# Reading a nanobody's interface with a Salibacter glyoxalase

The target is a protein from Salibacter annotated as a glyoxalase, and the sequence used here may be just one domain of it.

Target: MKRDNELMRIRGIESDDSQKDLESFIEMRLRPTIVFQKPILISLIRHYVKERKTNFNAFNQKVQKNIVKEFFQGEKELRKMLIQSVIGLFTINELETYYKYSTRLDTEINDYIKTEIVNNIEQLY

The binder is a nanobody of 114 residues.

Starting design: QVQLVESGGGLVQVGGSLRLSCVVSGSISRNYFVGWYRQAPGKRREMVADIFSDGDTDYAGSVKGRFTISRDNAKKTSYLQMNNVKPEDTGVYYCRLYYLGDYWGQGTQVTVSS

Folding the sequences together gives this model.
């Protein structure tokens, strides 16, 4: 309870019933959490890419974007790491909602992060 | 082992067309990227075209609009269609597989004559 109240406060989420349907949960709980976690997510992705493509920065941006797209499609370990980093900030009730809709919410998390990185590839430098 | 074999090089007249092929042999996942590179005598090897695992492409400015890269994943083959060739297109053309490893072919000579 104390942890959950603090997690809502630091994410800027007020107590409400936004968990009543999936789309409300995505907009009012999931996306604010991803935005809050963004610096950590960027750091995790940068490290992951650097360890696997040590010459990443030498490629042009078109190639860099496609490397990132391929990581998100083909690297299950990366997708799991990013999902866990996001949902680790959930309250217990939010986590229960996550497990109910996890297939859709995993897609939402990974697609949001992938799009942000691809559109701002320099964040990985 | 993964091996790349280029073919289709040869002599072509200025303004003509030539199609290069790169056949991939060996056991490799289909999520590799294919690049075509060329090297003229006394010059560094330069990128010509890339095709990515989802079919997205990129071209060097000097060949854009004249060359087309494609791939047939079922045949494990990439193609470089070279149209309206110019004398400066003369060189050895290499295919490269990258993302999953980094593999180069032996190269095929293209000579553009007037």
């Amino acid at each position: 309870m104390k942890r959950d109240n603090e997690l809502m406060r630091i994410r800027g989420i007020e107590s409400d019933d936004s968990q009543k349907d999936l789309e409300s949960f995505i907009e009012m709980r999931l996306r604010p959490t991803i935005v809050f976690q963004k610096p950590i997510l960027i750091s995790l992705i940068r490290h992951y890419v650097k360890e696997r493509k040590t010459n990443f920065n030498a490629f042009n941006q078109k190639v860099q974007k496609n490397i990132v797209k391929e990581f998100f499609q083909g690297e299950k370990e990366l997708r799991k790491m990013l999902i866990q980093s996001v949902i680790g900030l959930f309250t217990i009730n939010e986590l229960e909602t996550y497990y109910k809709y996890s297939t859709r919410l995993d897609t939402e998390i990974n697609d949001y992060i992938k799009t942000e990185i691809v559109n701002n590839i320099e964040q990985l430098y | 082992q993964v091996q790349l074999v280029e073919s289709g090089g040869g002599l072509v007249q200025v303004g003509g067309s030539l199609r290069l092929s790169c056949v991939v042999s060996g056991s490799i996942s289909r999520n590799y990227f294919v690049g075509w590179y060329r090297q003229a005598p006394g010059k560094r090897r330069e990128m010509v075209a890339d095709i990515f695992s989802d079919g997205d492409t990129d071209y060097a400015g000097s060949v854009k609009g004249r060359f087309t890269i494609s791939r047939d994943n079922a045949k494990k083959t990439s193609y470089l269609q070279m149209n309206n060739v110019k004398p400066e297109d003369t060189g050895v053309y290499y295919c490269r597989l990258y993302y999953l490893g980094d593999y180069w072919g032996q190269g095929t000579q293209v000579t553009v004559s007037s």

The site is largely a helical stretch of the target from Lys62 to Gly74, bordered by the loop residues Lys53, Phe59, Asn60 and Glu75. It mixes charged and hydrophobic side chains, and all three nanobody binding loops (CDR1, CDR2 and CDR3) reach it. Residues are numbered sequentially along each chain, without an antibody numbering scheme.

All structures and outcomes here are model predictions, and none comes from an experiment. Each mutant is built from the best design so far and compared with it.

## Leu100→Tyr

This replacement is predicted to be strongly deleterious. Leu100, in CDR3, has no steady target contact, yet with tyrosine there the nanobody cannot be placed reliably. The contacts do not explain why, and the starting design stays.

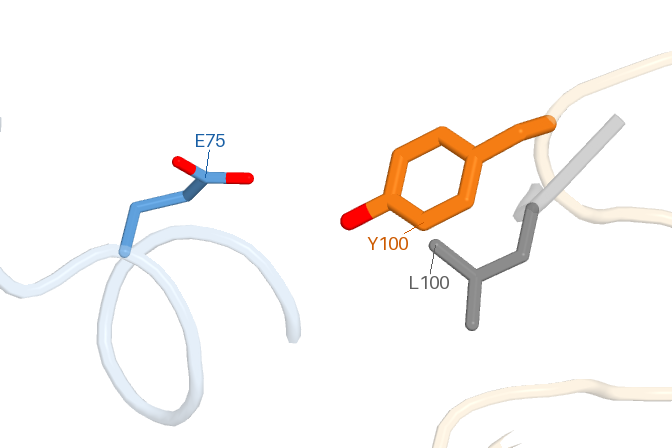
Leu100→Tyr near target Glu75, overlaid on the earlier pose, with the old side chain gray, the new one orange and target residues blue. Here and below, any dashes link polar atoms that lie close in one sampled model; the description keeps to bonds found in a majority of the models.

## Ser53→Thr

The prediction is beneficial, making this the best design so far. In CDR2, Ser53 hydrogen-bonds to target Glu70. Threonine keeps that bond and also packs against the glutamate, while the binder's Asn31 largely lets go of it. The added methyl group probably improves the fit without sacrificing the hydroxyl.

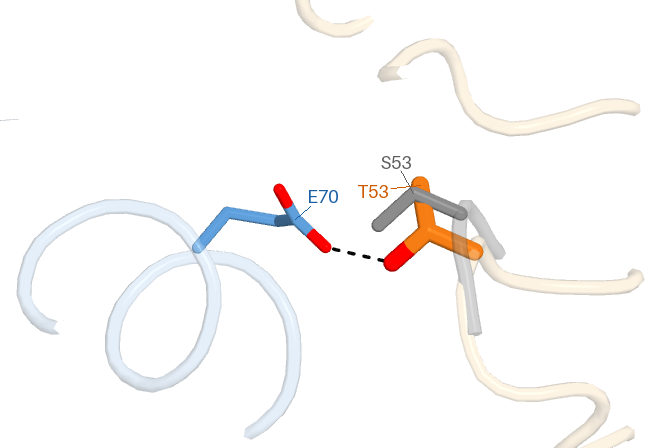
Ser53→Thr beside target Glu70.

## Phe52→Lys + Asp54→Leu + Tyr99→Phe

Together these are predicted to be strongly deleterious, and they are dropped. Phe52 rests on target Lys62, Val63 and Asn66, Asp54 pairs with target Lys69, and Tyr99 lies against target Lys53, Ile67, Glu70 and Phe71. No dependable pose remains. Adding positive charge and removing an acid near target lysines may be the trouble, though no replacement is isolated.

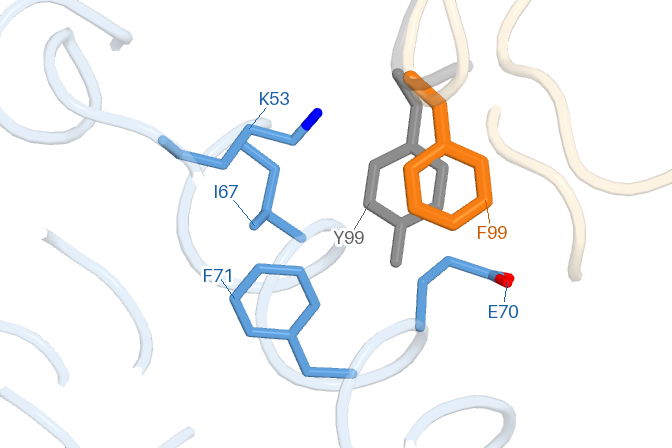
Tyr99→Phe on the earlier pose, with target Lys53, Ile67, Glu70 and Phe71.

## Phe52→Asn + Thr53→Ser + Asp56→Trp

This mutant is predicted to be highly deleterious and has no trustworthy pose. It gives up the Phe52 ring, the Thr53 methyl and the acid at 56, which forms a salt bridge with target Lys62 and a hydrogen bond with Asn66. Serine was tolerated in the starting design, so suspicion falls mainly on the other replacements.

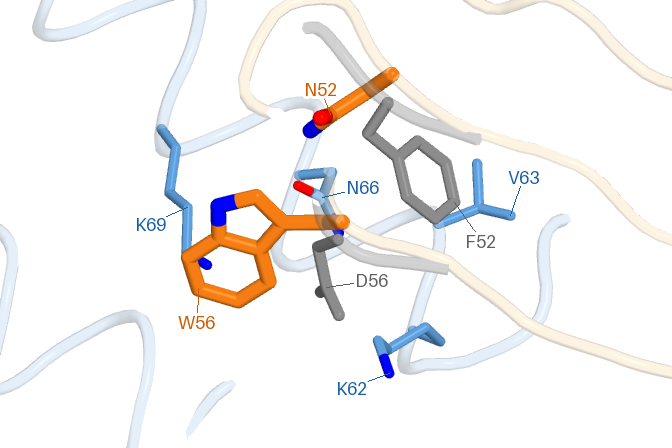
Asp56→Trp and Phe52→Asn on the earlier pose, near target Lys62, Val63, Asn66 and Lys69.

## Thr53→Arg + Thr57→Ala + Tyr99→Phe

The model rates this combination strongly deleterious and cannot settle on a binding mode. Arginine might seem a natural partner for target Glu70, but could be too long for threonine's place. Thr57 bonds to target Lys62 through its backbone, which alanine retains. The individual effects cannot be separated.

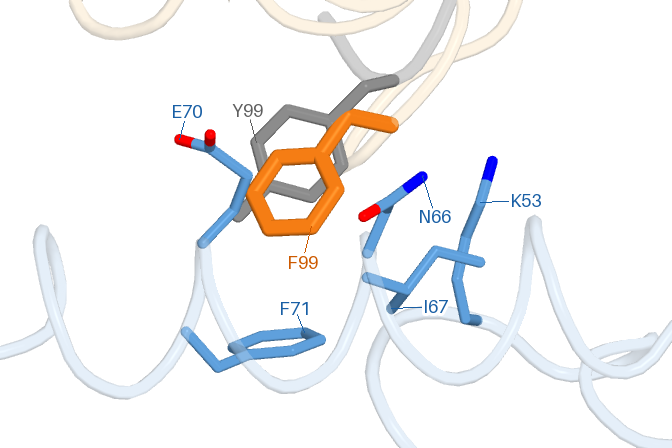
Tyr99→Phe among target Lys53, Ile67, Glu70 and Phe71.

## Asn31→Tyr + Phe33→Tyr + Thr53→Pro

A strongly deleterious prediction rules this mutant out. In CDR1, Asn31 only grazes target Glu70, while Phe33 packs against Asn66, Ile67 and Glu70. The pose becomes uncertain, perhaps because larger side chains crowd the helix, or because proline removes the hydroxyl at 53 and constrains CDR2.

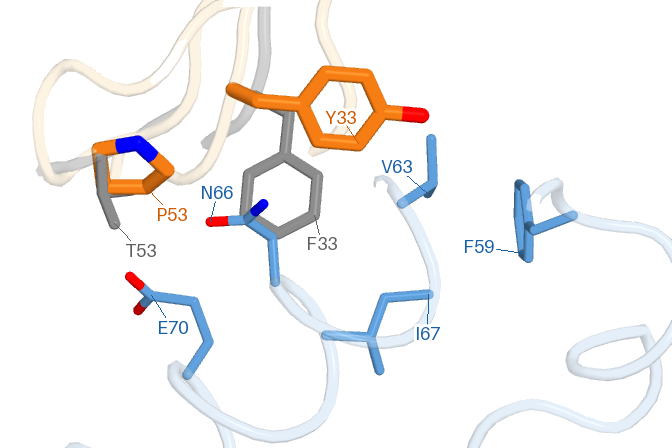
Phe33→Tyr and Thr53→Pro on the earlier pose, near target Asn66, Ile67 and Glu70.

## Thr53→Ala

On its own, this replacement is predicted to be severely deleterious, leaving no reliable pose. Alanine cannot hydrogen-bond to target Glu70 through its side chain. Since both serine and threonine support a pose, their shared hydroxyl is probably what matters.

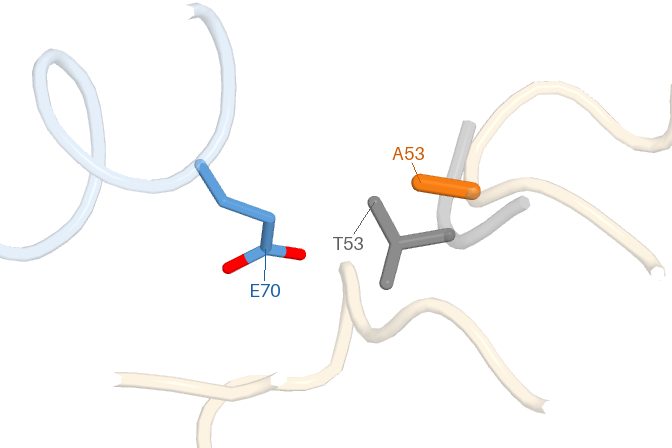
Thr53→Ala beside target Glu70.

## Tyr98→Phe

Removing this hydroxyl is predicted to be strongly deleterious. Tyr98, in CDR3, only brushes target Phe59 and Val63, so its contacts do not account for the loss of a credible pose. It may help shape the loop, and it stays.

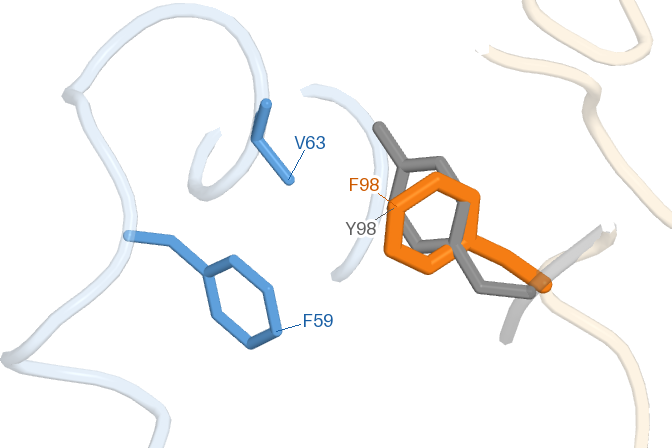
Tyr98→Phe on the earlier pose, near target Phe59 and Val63.

## Asp58→Ile

Isoleucine here is predicted to be highly deleterious. Asp58, in CDR2, lies against target Lys62, and the mutant has no convincing placement. A branched hydrocarbon is plausibly a poorer neighbor for lysine than an acid is. Ser53→Thr remains the only replacement kept.

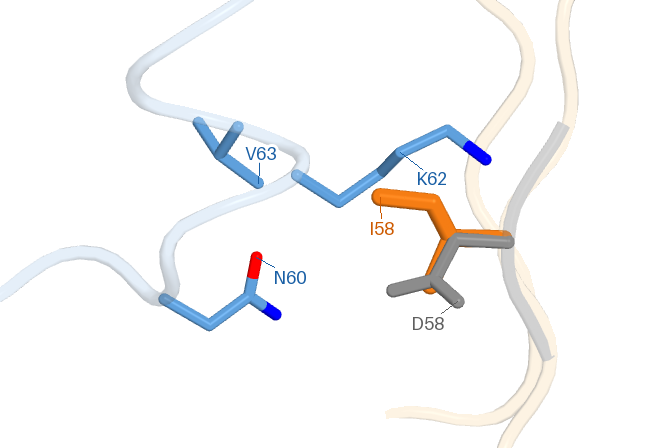
Asp58→Ile on the earlier pose, near target Asn60, Lys62 and Val63.

## Asp56→Glu + Gly101→Ser

This pair is predicted to be beneficial and becomes the best design so far. Like aspartate, Glu56 pairs with target Lys62 and hydrogen-bonds to Asn66, but it also packs on Lys62 and reaches Lys69, which the binder's Asp54 releases. Position 101 has no steady contact before or after.

Elsewhere, binder Arg30 gains a salt bridge to target Glu75, Asp58 gains one to Lys62, and Asn31 hydrogen-bonds to Glu70, while Tyr99 stops packing on Lys53. Glutamate's longer reach is an appealing explanation, but Ser101 could contribute indirectly.

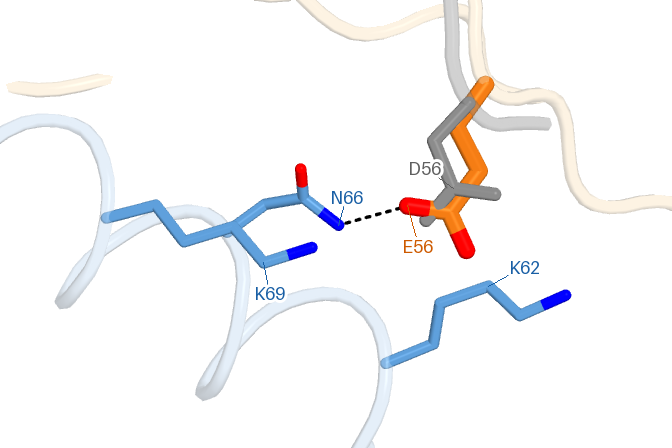
Asp56→Glu with target Lys62, Asn66 and Lys69.

## Asp50→Asn + Tyr99→Phe + Leu100→Tyr

These replacements are predicted to be beneficial, and all are carried forward. Position 50, in CDR2, skims target Val63 either way. Phe99 loses tyrosine's hydrogen bond to the backbone of target Phe71, but keeps the other contacts and restores packing on Lys53. Leu100 rested on Phe71, whereas Tyr100 packs against target Glu75 and hydrogen-bonds to it.

In CDR2, Asp54 regains target Lys69 and Asp58 bonds to Asn60, while Glu56 and Asp58 lose their salt bridges to Lys62. Tyr98 eases off target Val63. Leu100→Tyr was deleterious alone in the starting design, so its effect seems to depend on its surroundings.

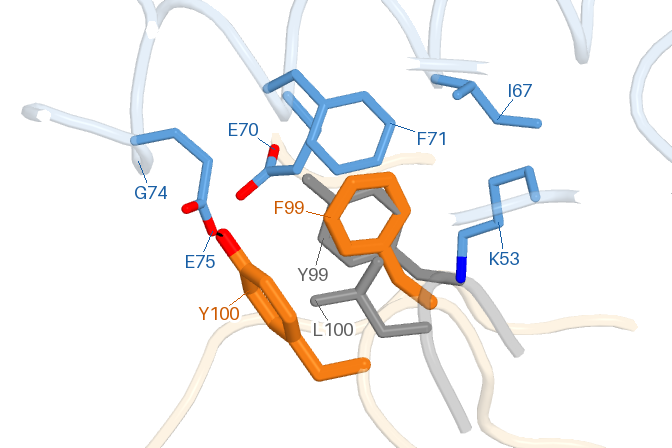
Tyr99→Phe and Leu100→Tyr with target Lys53, Ile67, Phe71 and Glu75.

## Thr57→Phe + Tyr98→Arg + Phe99→Leu

The predicted effect is strongly deleterious, with no stable pose. Leucine offers less surface than Phe99 for covering target Ile67 and Phe71. Arginine also brings charge near target Phe59 and Val63, and phenylalanine adds bulk near Lys62. Any of these could be responsible.

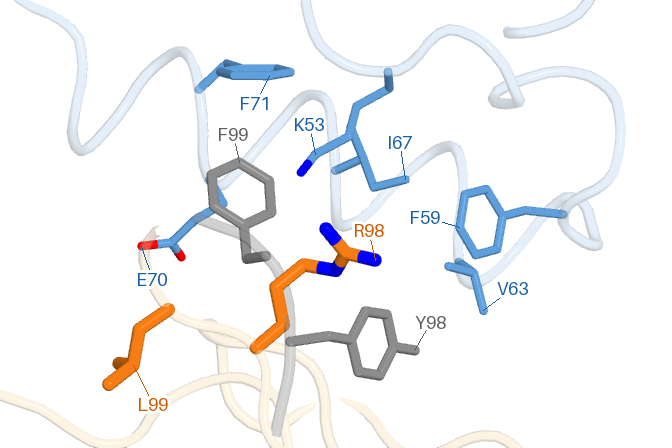
Phe99→Leu and Tyr98→Arg on the earlier pose, near target Phe59, Val63, Ile67 and Phe71.

## Phe33→Met + Asp58→Ala + Phe99→Val

This mutant, too, is predicted to be very deleterious. It removes both rings that pack on target Ile67 and Glu70, along with Asp58's hydrogen bond to Asn60. The model cannot dock it dependably, which suggests that smaller nonpolar side chains cannot collectively cover this surface.

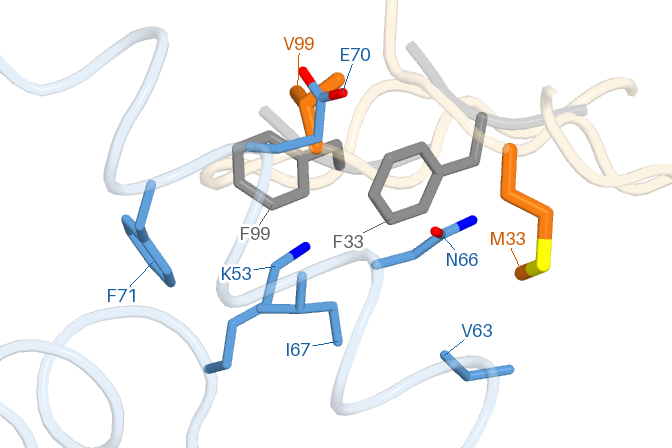
Phe99→Val and Phe33→Met around target Asn66, Ile67, Glu70 and Phe71.

## Thr53→Leu + Glu56→Arg

The pair is predicted to be severely deleterious and yields no clear pose. Leucine lacks the hydroxyl that bonds to target Glu70, and arginine puts positive charge where Glu56 sat between target Lys62 and Lys69. Both changes plausibly hurt.

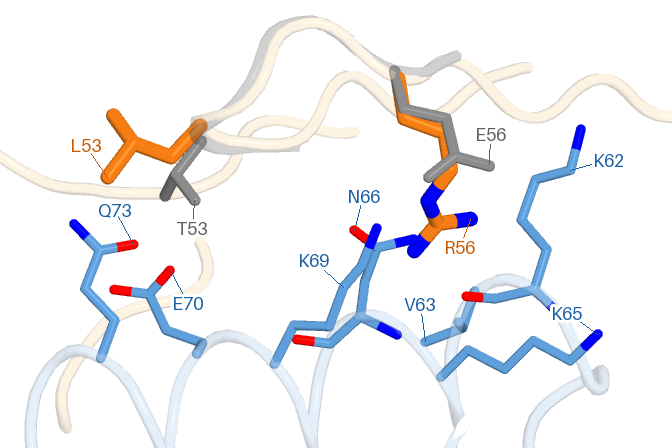
Thr53→Leu and Glu56→Arg on the earlier pose, near target Lys62, Lys69 and Glu70.

## Asn31→Asp + Phe52→Tyr + Glu56→Leu

The prediction is strongly deleterious, although a pose survives. Asp31 trades a hydrogen bond to target Glu70 for a nearby like charge. Tyr52 still touches target Asn66 but leaves Lys62 and Val63, and Leu56 keeps none of glutamate's contacts. The binder's links from Asp54 to target Lys69, Asp58 to Asn60 and Phe99's packing on Lys53 also disappear. Repulsion and lost packing probably combine.

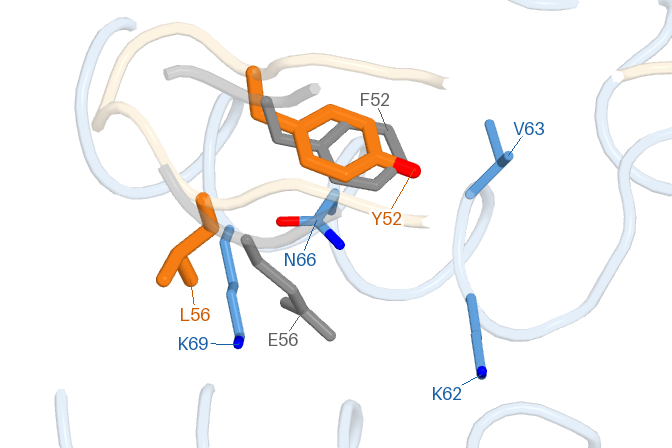
Phe52→Tyr and Glu56→Leu with target Lys62, Val63, Asn66 and Lys69.

## Phe33→Tyr + Thr53→Lys

These replacements are predicted to be highly deleterious, and the placement becomes unreliable. Lysine could complement target Glu70 in charge, but lacks threonine's short reach and hydroxyl. Tyrosine adds a polar group near target Ile67. Both Tyr33 mutants also change position 53, so its own effect is unknown.

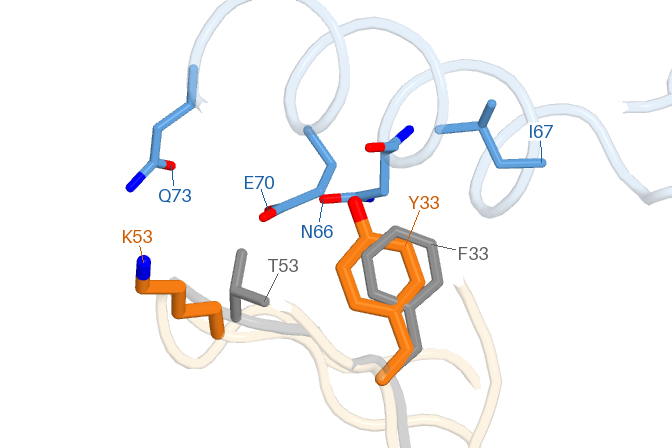
Phe33→Tyr and Thr53→Lys on the earlier pose, near target Asn66, Ile67 and Glu70.

## Phe99→Tyr + Tyr100→Arg

This mutant is predicted to be strongly deleterious and is not kept. Arg100 forms a salt bridge with target Glu75, but Tyr99 retains only its backbone bond to Lys53. Binder Asn31 loses its bond to target Glu70, Thr53 its packing there, and Asp54 its pairing with Lys69. New contacts, from Phe33 to target Val63, Glu56 to Lys62 and Arg96 to Phe59, do not compensate. Tyr99 packed well in earlier designs, so the combination may be what shifts the loop.

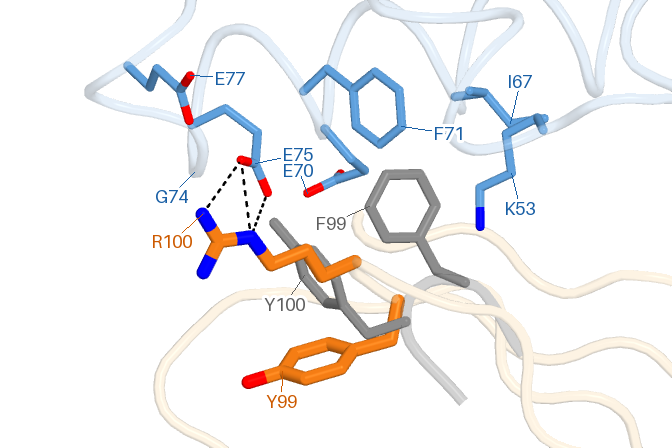
Tyr100→Arg and Phe99→Tyr with target Lys53, Ile67, Phe71 and Glu75.

## What this target asks of a binder

The best design overall carries Asp50→Asn + Ser53→Thr + Asp56→Glu + Tyr99→Phe + Leu100→Tyr + Gly101→Ser. It is predicted to be far better than the start, with a confidently modelled interface.

Final design: QVQLVESGGGLVQVGGSLRLSCVVSGSISRNYFVGWYRQAPGKRREMVANIFTDGETDYAGSVKGRFTISRDNAKKTSYLQMNNVKPEDTGVYYCRLYFYSDYWGQGTQVTVSS

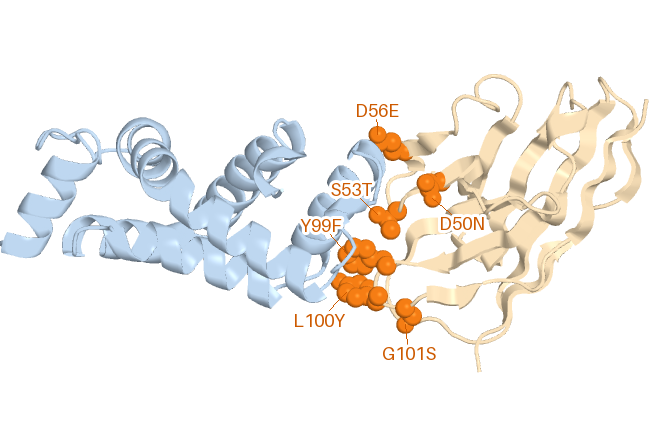
The final complex, with the target pale blue, the binder pale orange and side chains that differ from the start as orange spheres.

The predictions favor aromatic rings along the target helix: Phe52 over Val63, and Phe33 and Phe99 over Ile67, with Phe99 extending to Phe71. Target Glu70 prefers a small hydroxyl side chain at binder position 53, threonine above serine, supported by a neutral Asn31.

The favored design also sets acids at 54, 56 and 58 facing target Lys62 and Lys69, holds Lys62 with the backbone of Thr57, and meets Glu75 with Arg30 and Tyr100. Tyr98 is worth keeping despite its light contact.

The predictions argue against removing the hydroxyl at 53 or 98, or making 58 hydrophobic. With less certainty, since these changes came in groups, they discourage replacing the rings with nonaromatic side chains, putting positive charge near the target's lysines, and placing an acid beside its Glu70.